# Mutating a minibinder against an asterid C2 domain-containing protein

The target is a C2 domain-containing protein from asterids.

Target sequence: MESGNTIEEMESEQFTQCRNFHVTLISASDLVDVRHLFKMKVYASVSFNEEPKTEKQTPKDKQGETNPAWNHRMEYTIAEAGILHNGLMLVIKLYCKRKFLPDVYIGQVQKPIKELFETALPMGGSAETTLALRKGAAVSQGELSFSYTFGEKIIVKKPSEWKTLVESGANLVPETGKKLSHL

Starting binder sequence: DLREEIRKLSGKELDFLIEFYAYAKELRRKNGLENSGISDEQFARIVLEFGLKIIKEESEEDRR

Folding the sequences together gives this model.
Amino acid sequence: MESGNTIEEMESEQFTQCRNFHVTLISASDLVDVRHLFKMKVYASVSFNEEPKTEKQTPKDKQGETNPAWNHRMEYTIAEAGILHNGLMLVIKLYCKRKFLPDVYIGQVQKPIKELFETALPMGGSAETTLALRKGAAVSQGELSFSYTFGEKIIVKKPSEWKTLVESGANLVPETGKKLSHL
Amino acid sequence: DLREEIRKLSGKELDFLIEFYAYAKELRRKNGLENSGISDEQFARIVLEFGLKIIKEESEEDRR
């Protein structure tokens, strides 16, 4: 071993420590009515650092109008470094779906993943929270409720797009990369 | 017949139709289709008829 590198450095180059992270988008309440003519059909868009490659969406809720409910679970694998550094942001945006017109932005919440983790840690890794919506710097009408869980540390093989994920600050592992976590 | 249908719209329905038409016109410009063989009048008729259809279909869908 001429470079002085060990198994630890090889794991750092090919493997990274991660945790499973589950978010359940429960519901929103008292949203601004952005349609007036038709029922609002609201969905939530979840991303990390607003990175498009990390985006997942709930189905639209056709029944709740300004009080949508989804109870929709999303699963992620987050690098431990992304949890411990104050740079990875969970961003949840609400939109009203429209046929043949652009969707209408309603508002959003955002929280550092580190803050969510620290809140959940004394509660066994899980928490439920309700946050006021914002538009830019201003608090907006309505609230969003979601629950989340951090799992135990796992070892995951770095995916081929790891450099791009790190550069974006998202630090997410695609679900296919989880297959090697059992090593 | 189109004029009569538009005249019967509520204020909210008319507001929707105006927004829909403006959006369709913007898409036409963005895609370079203003001179694609359809006159401005033909374009307007097609878009407004489609907008009226959307109003009817979504209103019926919301009542279910």
């Amino acid at each position: 071993m001429e470079s002085g590198n060990t198994i630890e450095e090889m794991e750092s180059e090919q493997f990274t420590q991660c945790r499973n992270f589950h978010v359940t988008l429960i519901s929103a309440s008292d949203l601004v009515d952005v349609r007036h003519l038709f029922k609002m059909k609201v969905y939530a868009s979840v991303s990390f650092n607003e990175e498009p490659k990390t985006e997942k969406q709930t189905p639209k809720d056709k029944q709740g109008e300004t009080n949508p409910a989804w109870n929709h679970r999303m699963e992620y694998t987050i690098a431990e470094a992304g949890i411990l550094h104050n740079g990875l942001m969970l961003v949840i945006k609400l939109y009203c779906k429209r046929k043949f017109l652009p969707d209408v932005y309603i508002g959003q919440v955002q929280k550092p993943i580190k803050e969510l983790f620290e809140t959940a840690l004394p509660m066994g890794g899980s928490a439920e929270t309700t946050l006021a919506l914002r538009k830019g710097a201003a608090v907006s009408q309505g609230e969003l409720s979601f629950s989340y869980t951090f799992g135990e540390k796992i070892i995951v093989k770095k995916p081929s797009e790891w450099k791009t994920l790190v550069e974006s600050g998202a630090n997410l592992v695609p679900e296919t990369g989880k297959k090697l976590s059992h090593l | 017949d189109l004029r009569e249908e538009i005249r019967k719209l509520s204020g909210k329905e008319l507001d929707f139709l105006i927004e829909f038409y403006a959006y369709a016109k913007e898409l036409r410009r963005k895609n370079g289709l203003e001179n694609s063989g359809i006159s401005d009048e033909q374009f307007a008729r097609i878009v407004l008829e489609f907008g009226l259809k959307i109003i009817k279909e979504e209103s019926e869908e919301d009542r279910r």

Nothing here has been tested at the bench: all structures and effects on binding are computed predictions.

## Gly37Asp/Ile46Lys

Binder Gly37 lies in a loop and Ile46 in helix 3, and neither has a lasting contact with the target. One would expect the Gly37Asp/Ile46Lys mutant to bind about as tightly as the starting design, which remains the current lead. The new side chains also stay clear of the target, which probably explains the tolerance, although binder Lys12 loses touch with target His36.

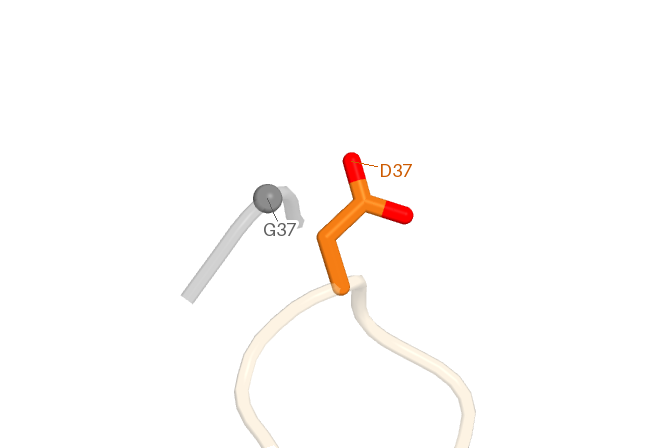
Gly37Asp, with no target residue near enough to draw; close-ups show old side chains in gray, new ones in orange and target residues in blue. Each close-up shows one of several predicted models, with close polar atoms joined by dashes; a bond that most other predictions lack is treated as absent in the text.

## Glu19Asp/Ile54Ala

Binder Glu19, in helix 2, forms a salt bridge with target Arg98, while Ile54, in helix 3, rests against target Phe100. Carrying Glu19Asp/Ile54Ala, the binder is predicted to be stronger, and it becomes the current lead.

Asp19 gives up the bridge and only grazes target Leu101, but Ala54 still meets Phe100. Binder Phe20 shifts from Leu101 to Phe100, and binder Glu57 pairs with target Lys99. A smaller residue at 54 may let the target's ring settle between the helices, though neither mutation is tested alone.

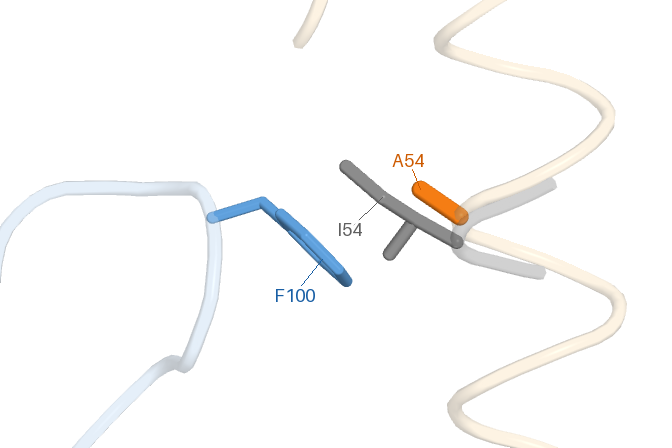
Ile54Ala beside target Phe100.

## Phe16Tyr/Ala54Val/Ser59Thr

In helix 2, binder Phe16 lies against target Leu37, Phe38 and Leu101. In helix 3, Ala54 meets target Phe100 and Ser59 brushes Phe38. Benchmarked against the current lead, Phe16Tyr/Ala54Val/Ser59Thr ranks lower for predicted binding and is dropped.

Each new residue keeps its predecessor's partners, while binder Phe20 regains Leu101 and Ile55 gains Phe38. These contacts do not explain the decline.

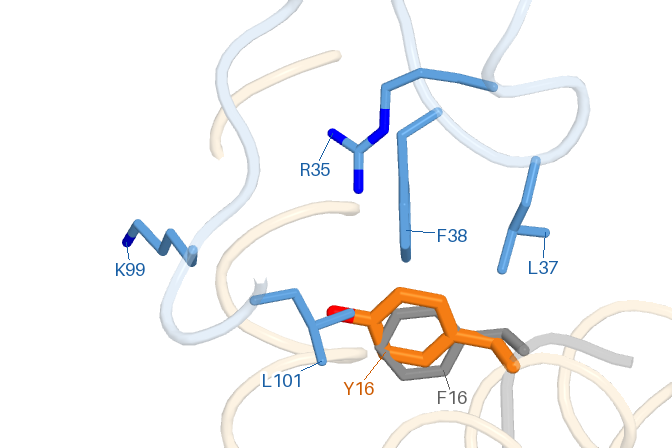
Phe16Tyr among target Arg35, Leu37, Phe38, Lys99 and Leu101.

## Phe16Met/Asp19Tyr/Glu57Trp

This mutant replaces binder Phe16, on the target's hydrophobic cluster, Asp19, at the edge of target Leu101, and Glu57, the helix 3 partner of target Lys99. Phe16Met/Asp19Tyr/Glu57Trp is thought to leave the binder far less able to bind, so the lead stands. No reliable complex emerges. Losing an aromatic ring, losing acids and adding bulk could each contribute.

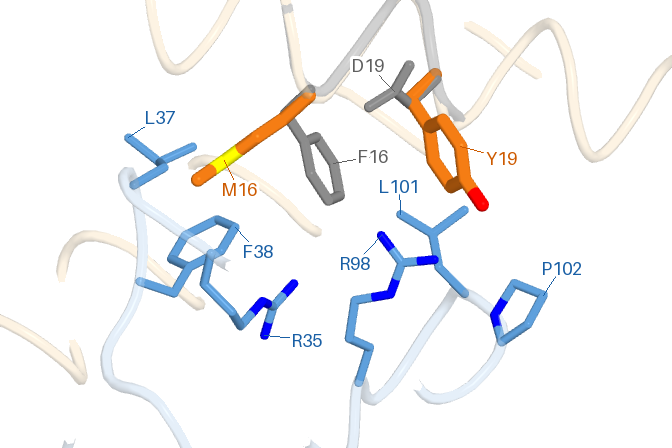
Phe16Met and Asp19Tyr, overlaid on the earlier design's pose, with target Arg35, Leu37, Phe38, Arg98, Leu101 and Pro102.

## Asp19Asn/Glu57Asn/Glu58Asp

Binder Asp19 skims target Leu101, Glu57 pairs with target Lys99, and neighboring Glu58 bridges to target Arg35 while leaning on Phe38. One would expect Asp19Asn/Glu57Asn/Glu58Asp to bind far more weakly than the current lead, and it is set aside. Its placement is uncertain, but neutralizing two acids and shortening another plausibly weakens the match to these basic loops.

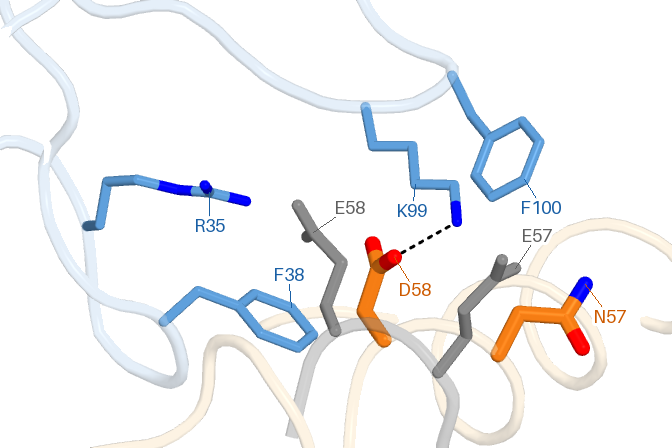
Glu58Asp and Glu57Asn near target Arg35, Phe38, Lys99 and Phe100.

## Phe16Leu/Ala54Val

Binder Phe16 spans target Leu37, Phe38 and Leu101, and Ala54 adjoins target Phe100. With Phe16Leu/Ala54Val, the binder is probably much weaker than the current lead, which is retained.

Leu16 holds Leu37 and Phe38 but misses Leu101. Val54 touches target Lys99 as well as Phe100, binder Asp19 bridges to target Arg98, and binder Phe20 picks up Leu101. Leucine may be too short to replace a ring across both target loops, although valine could share the blame.

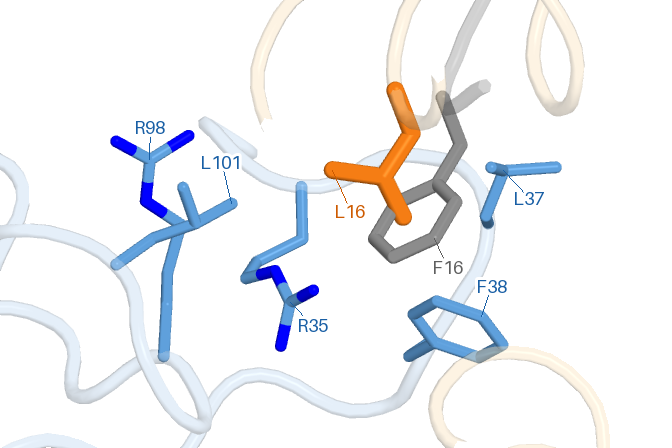
Phe16Leu with target Arg35, Leu37, Phe38, Arg98 and Leu101.

## Glu13Tyr/Glu58Asp

Binder Glu13, in helix 2, rests on target Leu37, and Glu58 engages target Arg35 and Phe38. Against the current lead, Glu13Tyr/Glu58Asp ranks far lower for predicted binding and is discarded. The model cannot dock it convincingly. Aspartate preserves the charge at 58, so reach may matter there, but the tyrosine's effect cannot be separated.

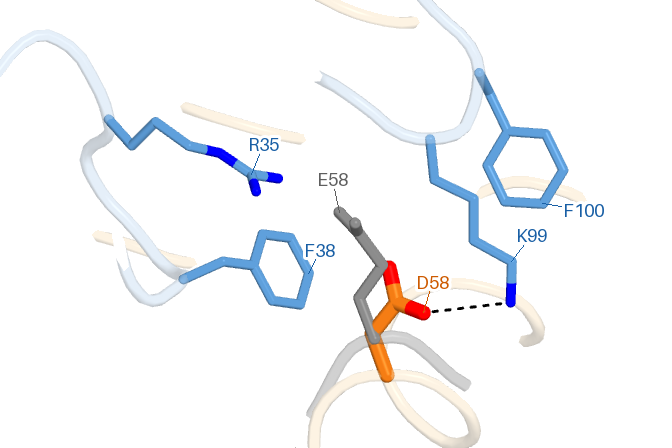
Glu58Asp facing target Arg35, Phe38, Lys99 and Phe100.

## Ala54Gly/Asp62Glu

Binder Ala54 touches target Phe100. At the end of helix 3, Asp62 lies against target Phe38 and Lys39, hydrogen-bonds with Lys39 through backbone atoms, and forms a salt bridge with target Lys41. Ala54Gly/Asp62Glu is expected to leave the binder much less able to bind, and the lead is unchanged.

No dependable pose results. Glycine removes a methyl group and tends to loosen helices, while a longer acid may upset the close fit at Lys39.

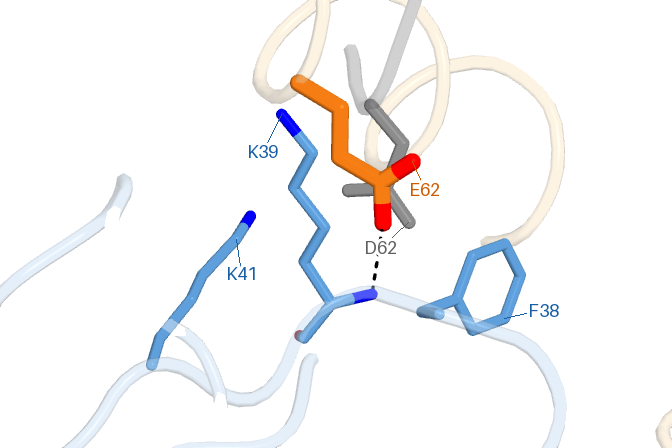
Asp62Glu beside target Phe38, Lys39 and Lys41.

## Arg45Glu/Ser59Leu

In helix 3, binder Arg45 has no persistent target partner and Ser59 only brushes target Phe38. One would expect Arg45Glu/Ser59Leu to bind more tightly, and it takes over as the current lead.

Leu59 now packs against Phe38, which binder Asp62 relinquishes, and binder Asp19 bridges to target Arg98. Covering the ring with a hydrophobic side chain is a likely benefit. Glu45 makes no steady contact, but its charge might also favor the basic site from a distance.

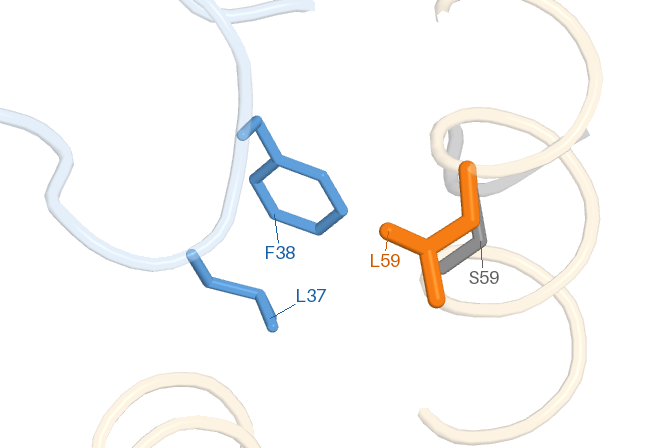
Ser59Leu next to target Leu37 and Phe38.

## Glu61Asp/Asp62Ser

Binder Glu61, in helix 3, lies along target Lys99 and pairs with its charge, while Asp62 engages target Lys39 and Lys41. Carrying Glu61Asp/Asp62Ser, the binder is probably far weaker than the current lead and goes no further.

Asp61 bridges to Lys41 and Lys99 but no longer packs along the latter. Ser62 still touches and hydrogen-bonds to Lys39, yet loses the bond from its own backbone and the salt bridge. Binder Phe16 also leaves target Leu37, and Glu58 leaves Lys41. New contacts, including binder Arg64 with Lys39, apparently cannot compensate.

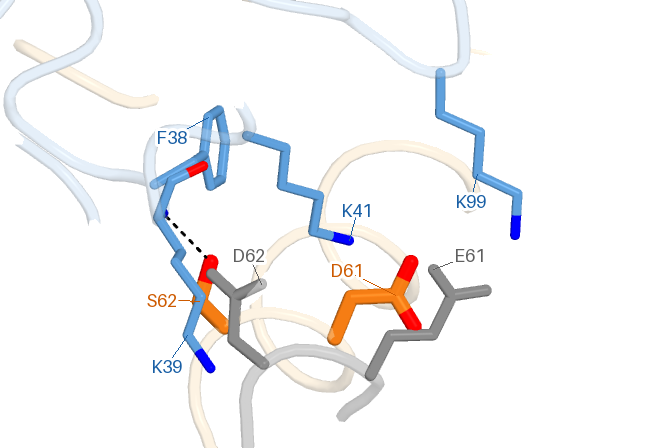
Asp62Ser and Glu61Asp with target Phe38, Lys39, Lys41 and Lys99.

## Ala54Met/Glu61Trp

Binder Ala54 meets target Phe100, and Glu61 pairs with target Lys99. Compared with the current lead, Ala54Met/Glu61Trp ranks lower for predicted binding and is not kept.

Met54 reaches Phe100 and target Leu101, and Trp61 spreads over target Lys41, Lys60, Lys97, Arg98 and Lys99. However, the salt bridges from binder positions 19 and 61 disappear, and binder Phe16 loses Leu101. Broader contact seems a poor exchange for these specific pairings.

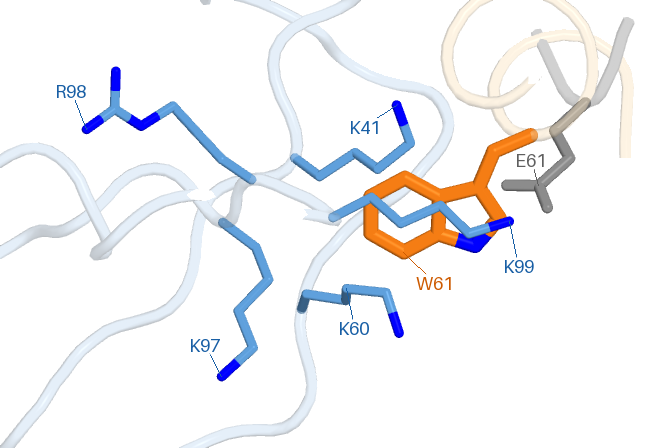
Glu61Trp among target Lys41, Lys60, Lys97, Arg98 and Lys99.

## Asp19Ile/Glu58Phe

Binder Asp19 pairs with target Arg98, while Glu58 bridges to target Arg35 and Lys41 and touches Phe38. Asp19Ile/Glu58Phe is thought to leave the binder far less able to bind, so the lead stays. The bound arrangement is unresolved, perhaps because hydrophobic side chains offer these positive charges no partner.

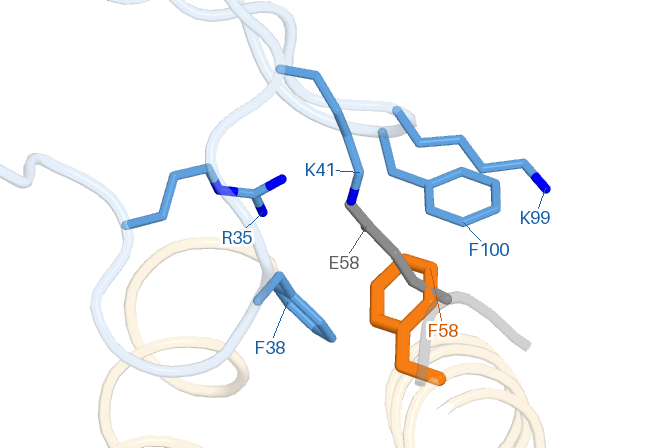
Glu58Phe, superimposed on the earlier design's pose, with target Arg35, Phe38, Lys41, Lys99 and Phe100.

## Asp19Leu/Tyr23Lys/Leu59Ile

Binder Asp19 pairs with target Arg98, Tyr23 in helix 2 covers target Leu101 and Pro102, and Leu59 covers target Phe38. One would expect Asp19Leu/Tyr23Lys/Leu59Ile to bind much more weakly than the current lead, and it is dropped. No trustworthy complex is found. Trading an acid and a ring for leucine and lysine could spoil both charge matching and packing.

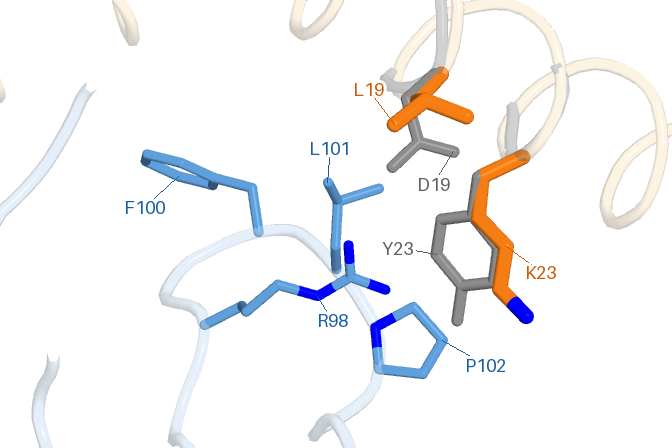
Tyr23Lys and Asp19Leu, placed on the earlier design's pose, near target Arg98, Phe100, Leu101 and Pro102.

## Gln42Glu/Val47Ala

Binder Gln42 and Val47, both in helix 3, make no sustained contact with the target. With Gln42Glu/Val47Ala, the binder is probably little different in strength from the current lead, which keeps its place. The replacements likewise stay off the interface, suggesting that extra negative charge does not help everywhere.

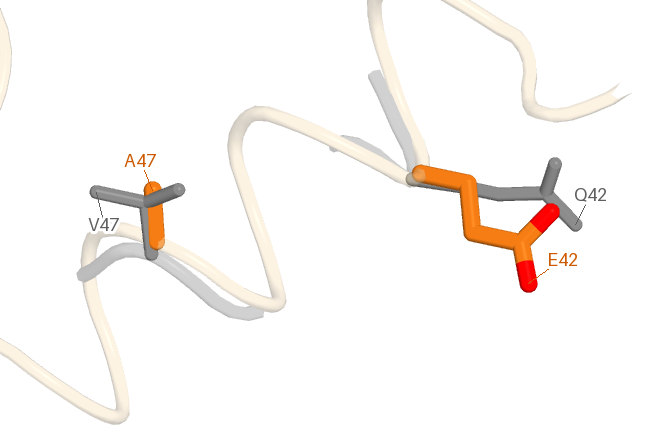
Gln42Glu and Val47Ala, with no target residue close enough to show.

## Glu58Pro/Asp62Gln

Binder Glu58 engages target Arg35, Phe38 and Lys41, and Asp62 holds target Lys39 and Lys41. Set against the current lead, Glu58Pro/Asp62Gln ranks far lower for predicted binding and is abandoned. Its pose is doubtful. Both charges are gone, and proline may also distort helix 3.

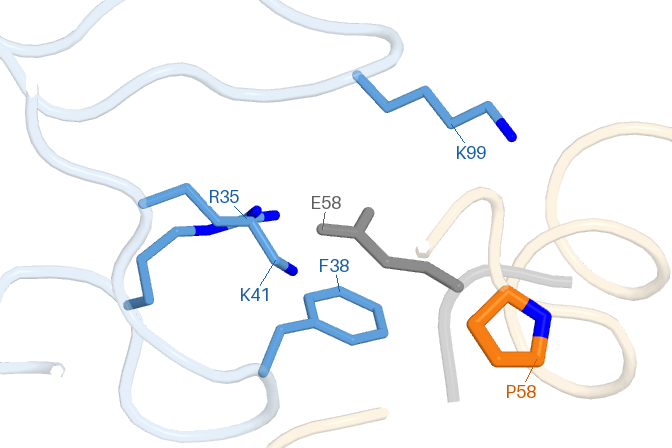
Glu58Pro, laid over the earlier design's pose, with target Arg35, Phe38, Lys41 and Lys99.

## Ala54Val/Glu57Phe/Asp62Glu

Binder Ala54 touches target Phe100, Glu57 pairs with target Lys99, and Asp62 grips target Lys39 and Lys41. Ala54Val/Glu57Phe/Asp62Glu is predicted to leave the binder much less able to bind, and the lead holds. The model settles on no clear complex. Val54 and Glu62 have each appeared in mutants predicted to be weaker, but the lost acid at 57 is equally suspect.

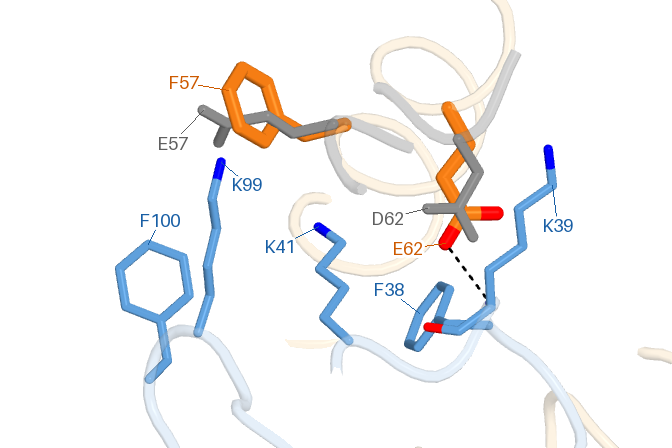
Asp62Glu and Glu57Phe near target Phe38, Lys39, Lys41, Lys99 and Phe100.

## Phe16Tyr/Ile55Asp

Binder Phe16 contacts target Leu37, Phe38 and Leu101, while Ile55, in helix 3, lightly touches Leu37 and Phe38. One would expect Phe16Tyr/Ile55Asp to bind far more weakly than the current lead, and it is not adopted. No credible pose is obtained. A carboxylate beside hydrophobic residues is costly to strip of water, making Asp55 the likelier cause.

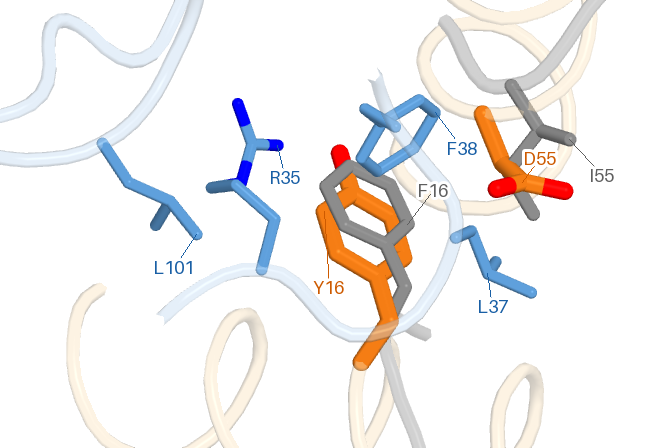
Phe16Tyr and Ile55Asp with target Arg35, Leu37, Phe38 and Leu101.

## Phe16Tyr/Asp19Glu/Arg64Gln

Binder Phe16 sits on target Leu37, Phe38 and Leu101, Asp19 pairs with target Arg98, and Arg64, in the terminal loop, has no steady partner. Carrying Phe16Tyr/Asp19Glu/Arg64Gln, the binder is predicted to be stronger, and it becomes the current lead.

Tyr16 keeps Phe38 and Leu101 but releases Leu37. Glu19 retains the bridge and also packs against Leu101, while Gln64 stays free. Binder Glu57 and Glu58 gain target Phe100 and Asp62 regains Phe38, although Glu58 loses target Lys41. The longer acid and the removal of a positive charge may both help. Tyrosine is evidently tolerated, but cannot be credited alone.

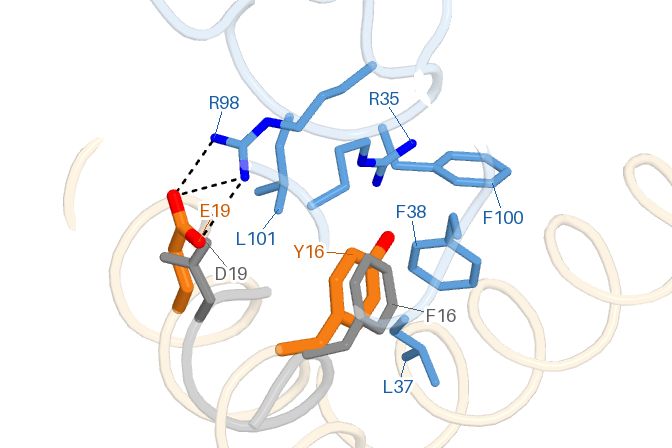
Phe16Tyr and Asp19Glu among target Arg35, Leu37, Phe38, Arg98, Phe100 and Leu101.

## What the target asks of a binder

The best design overall is this last lead, which has a confidently modelled interface and is predicted to bind far better than the start. It carries Phe16Tyr, Arg45Glu, Ile54Ala, Ser59Leu and Arg64Gln, with position 19 back to glutamate.

Final binder sequence: DLREEIRKLSGKELDYLIEFYAYAKELRRKNGLENSGISDEQFAEIVLEFGLKAIKEELEEDRQ

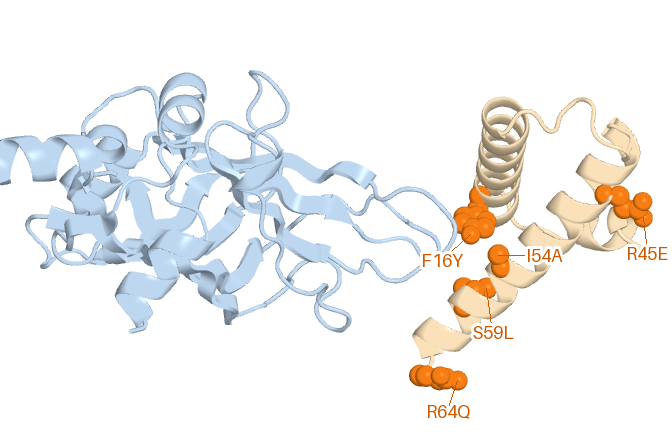
The final complex, with the target pale blue, the binder pale orange and side chains that differ from the start as orange spheres.

The target offers two loops that mix exposed hydrophobic residues with positive charges. For the hydrophobic part, the predictions favor an aromatic ring at binder position 16 across target Phe38 and Leu101, and leucine at 59 on Phe38. They favor alanine at 54 and Phe20 against target Phe100, with Tyr23 over target Leu101 and Pro102. Binder Lys12 and Glu13 line the edge at target Leu37.

Around this patch, the predictions favor acids of suitable length: binder Glu19 for target Arg98, Glu57 and Glu61 for target Lys99, Glu58 for target Arg35, and the shorter Asp62 for target Lys39 and Lys41.

Since mutations always come in combination, the cautions are inferences. The predictions argue against neutralizing these acids, resizing those at 58, 61 and 62, removing the rings at 16 or 23, using glycine or a bulkier residue at 54, and placing a charge at 55.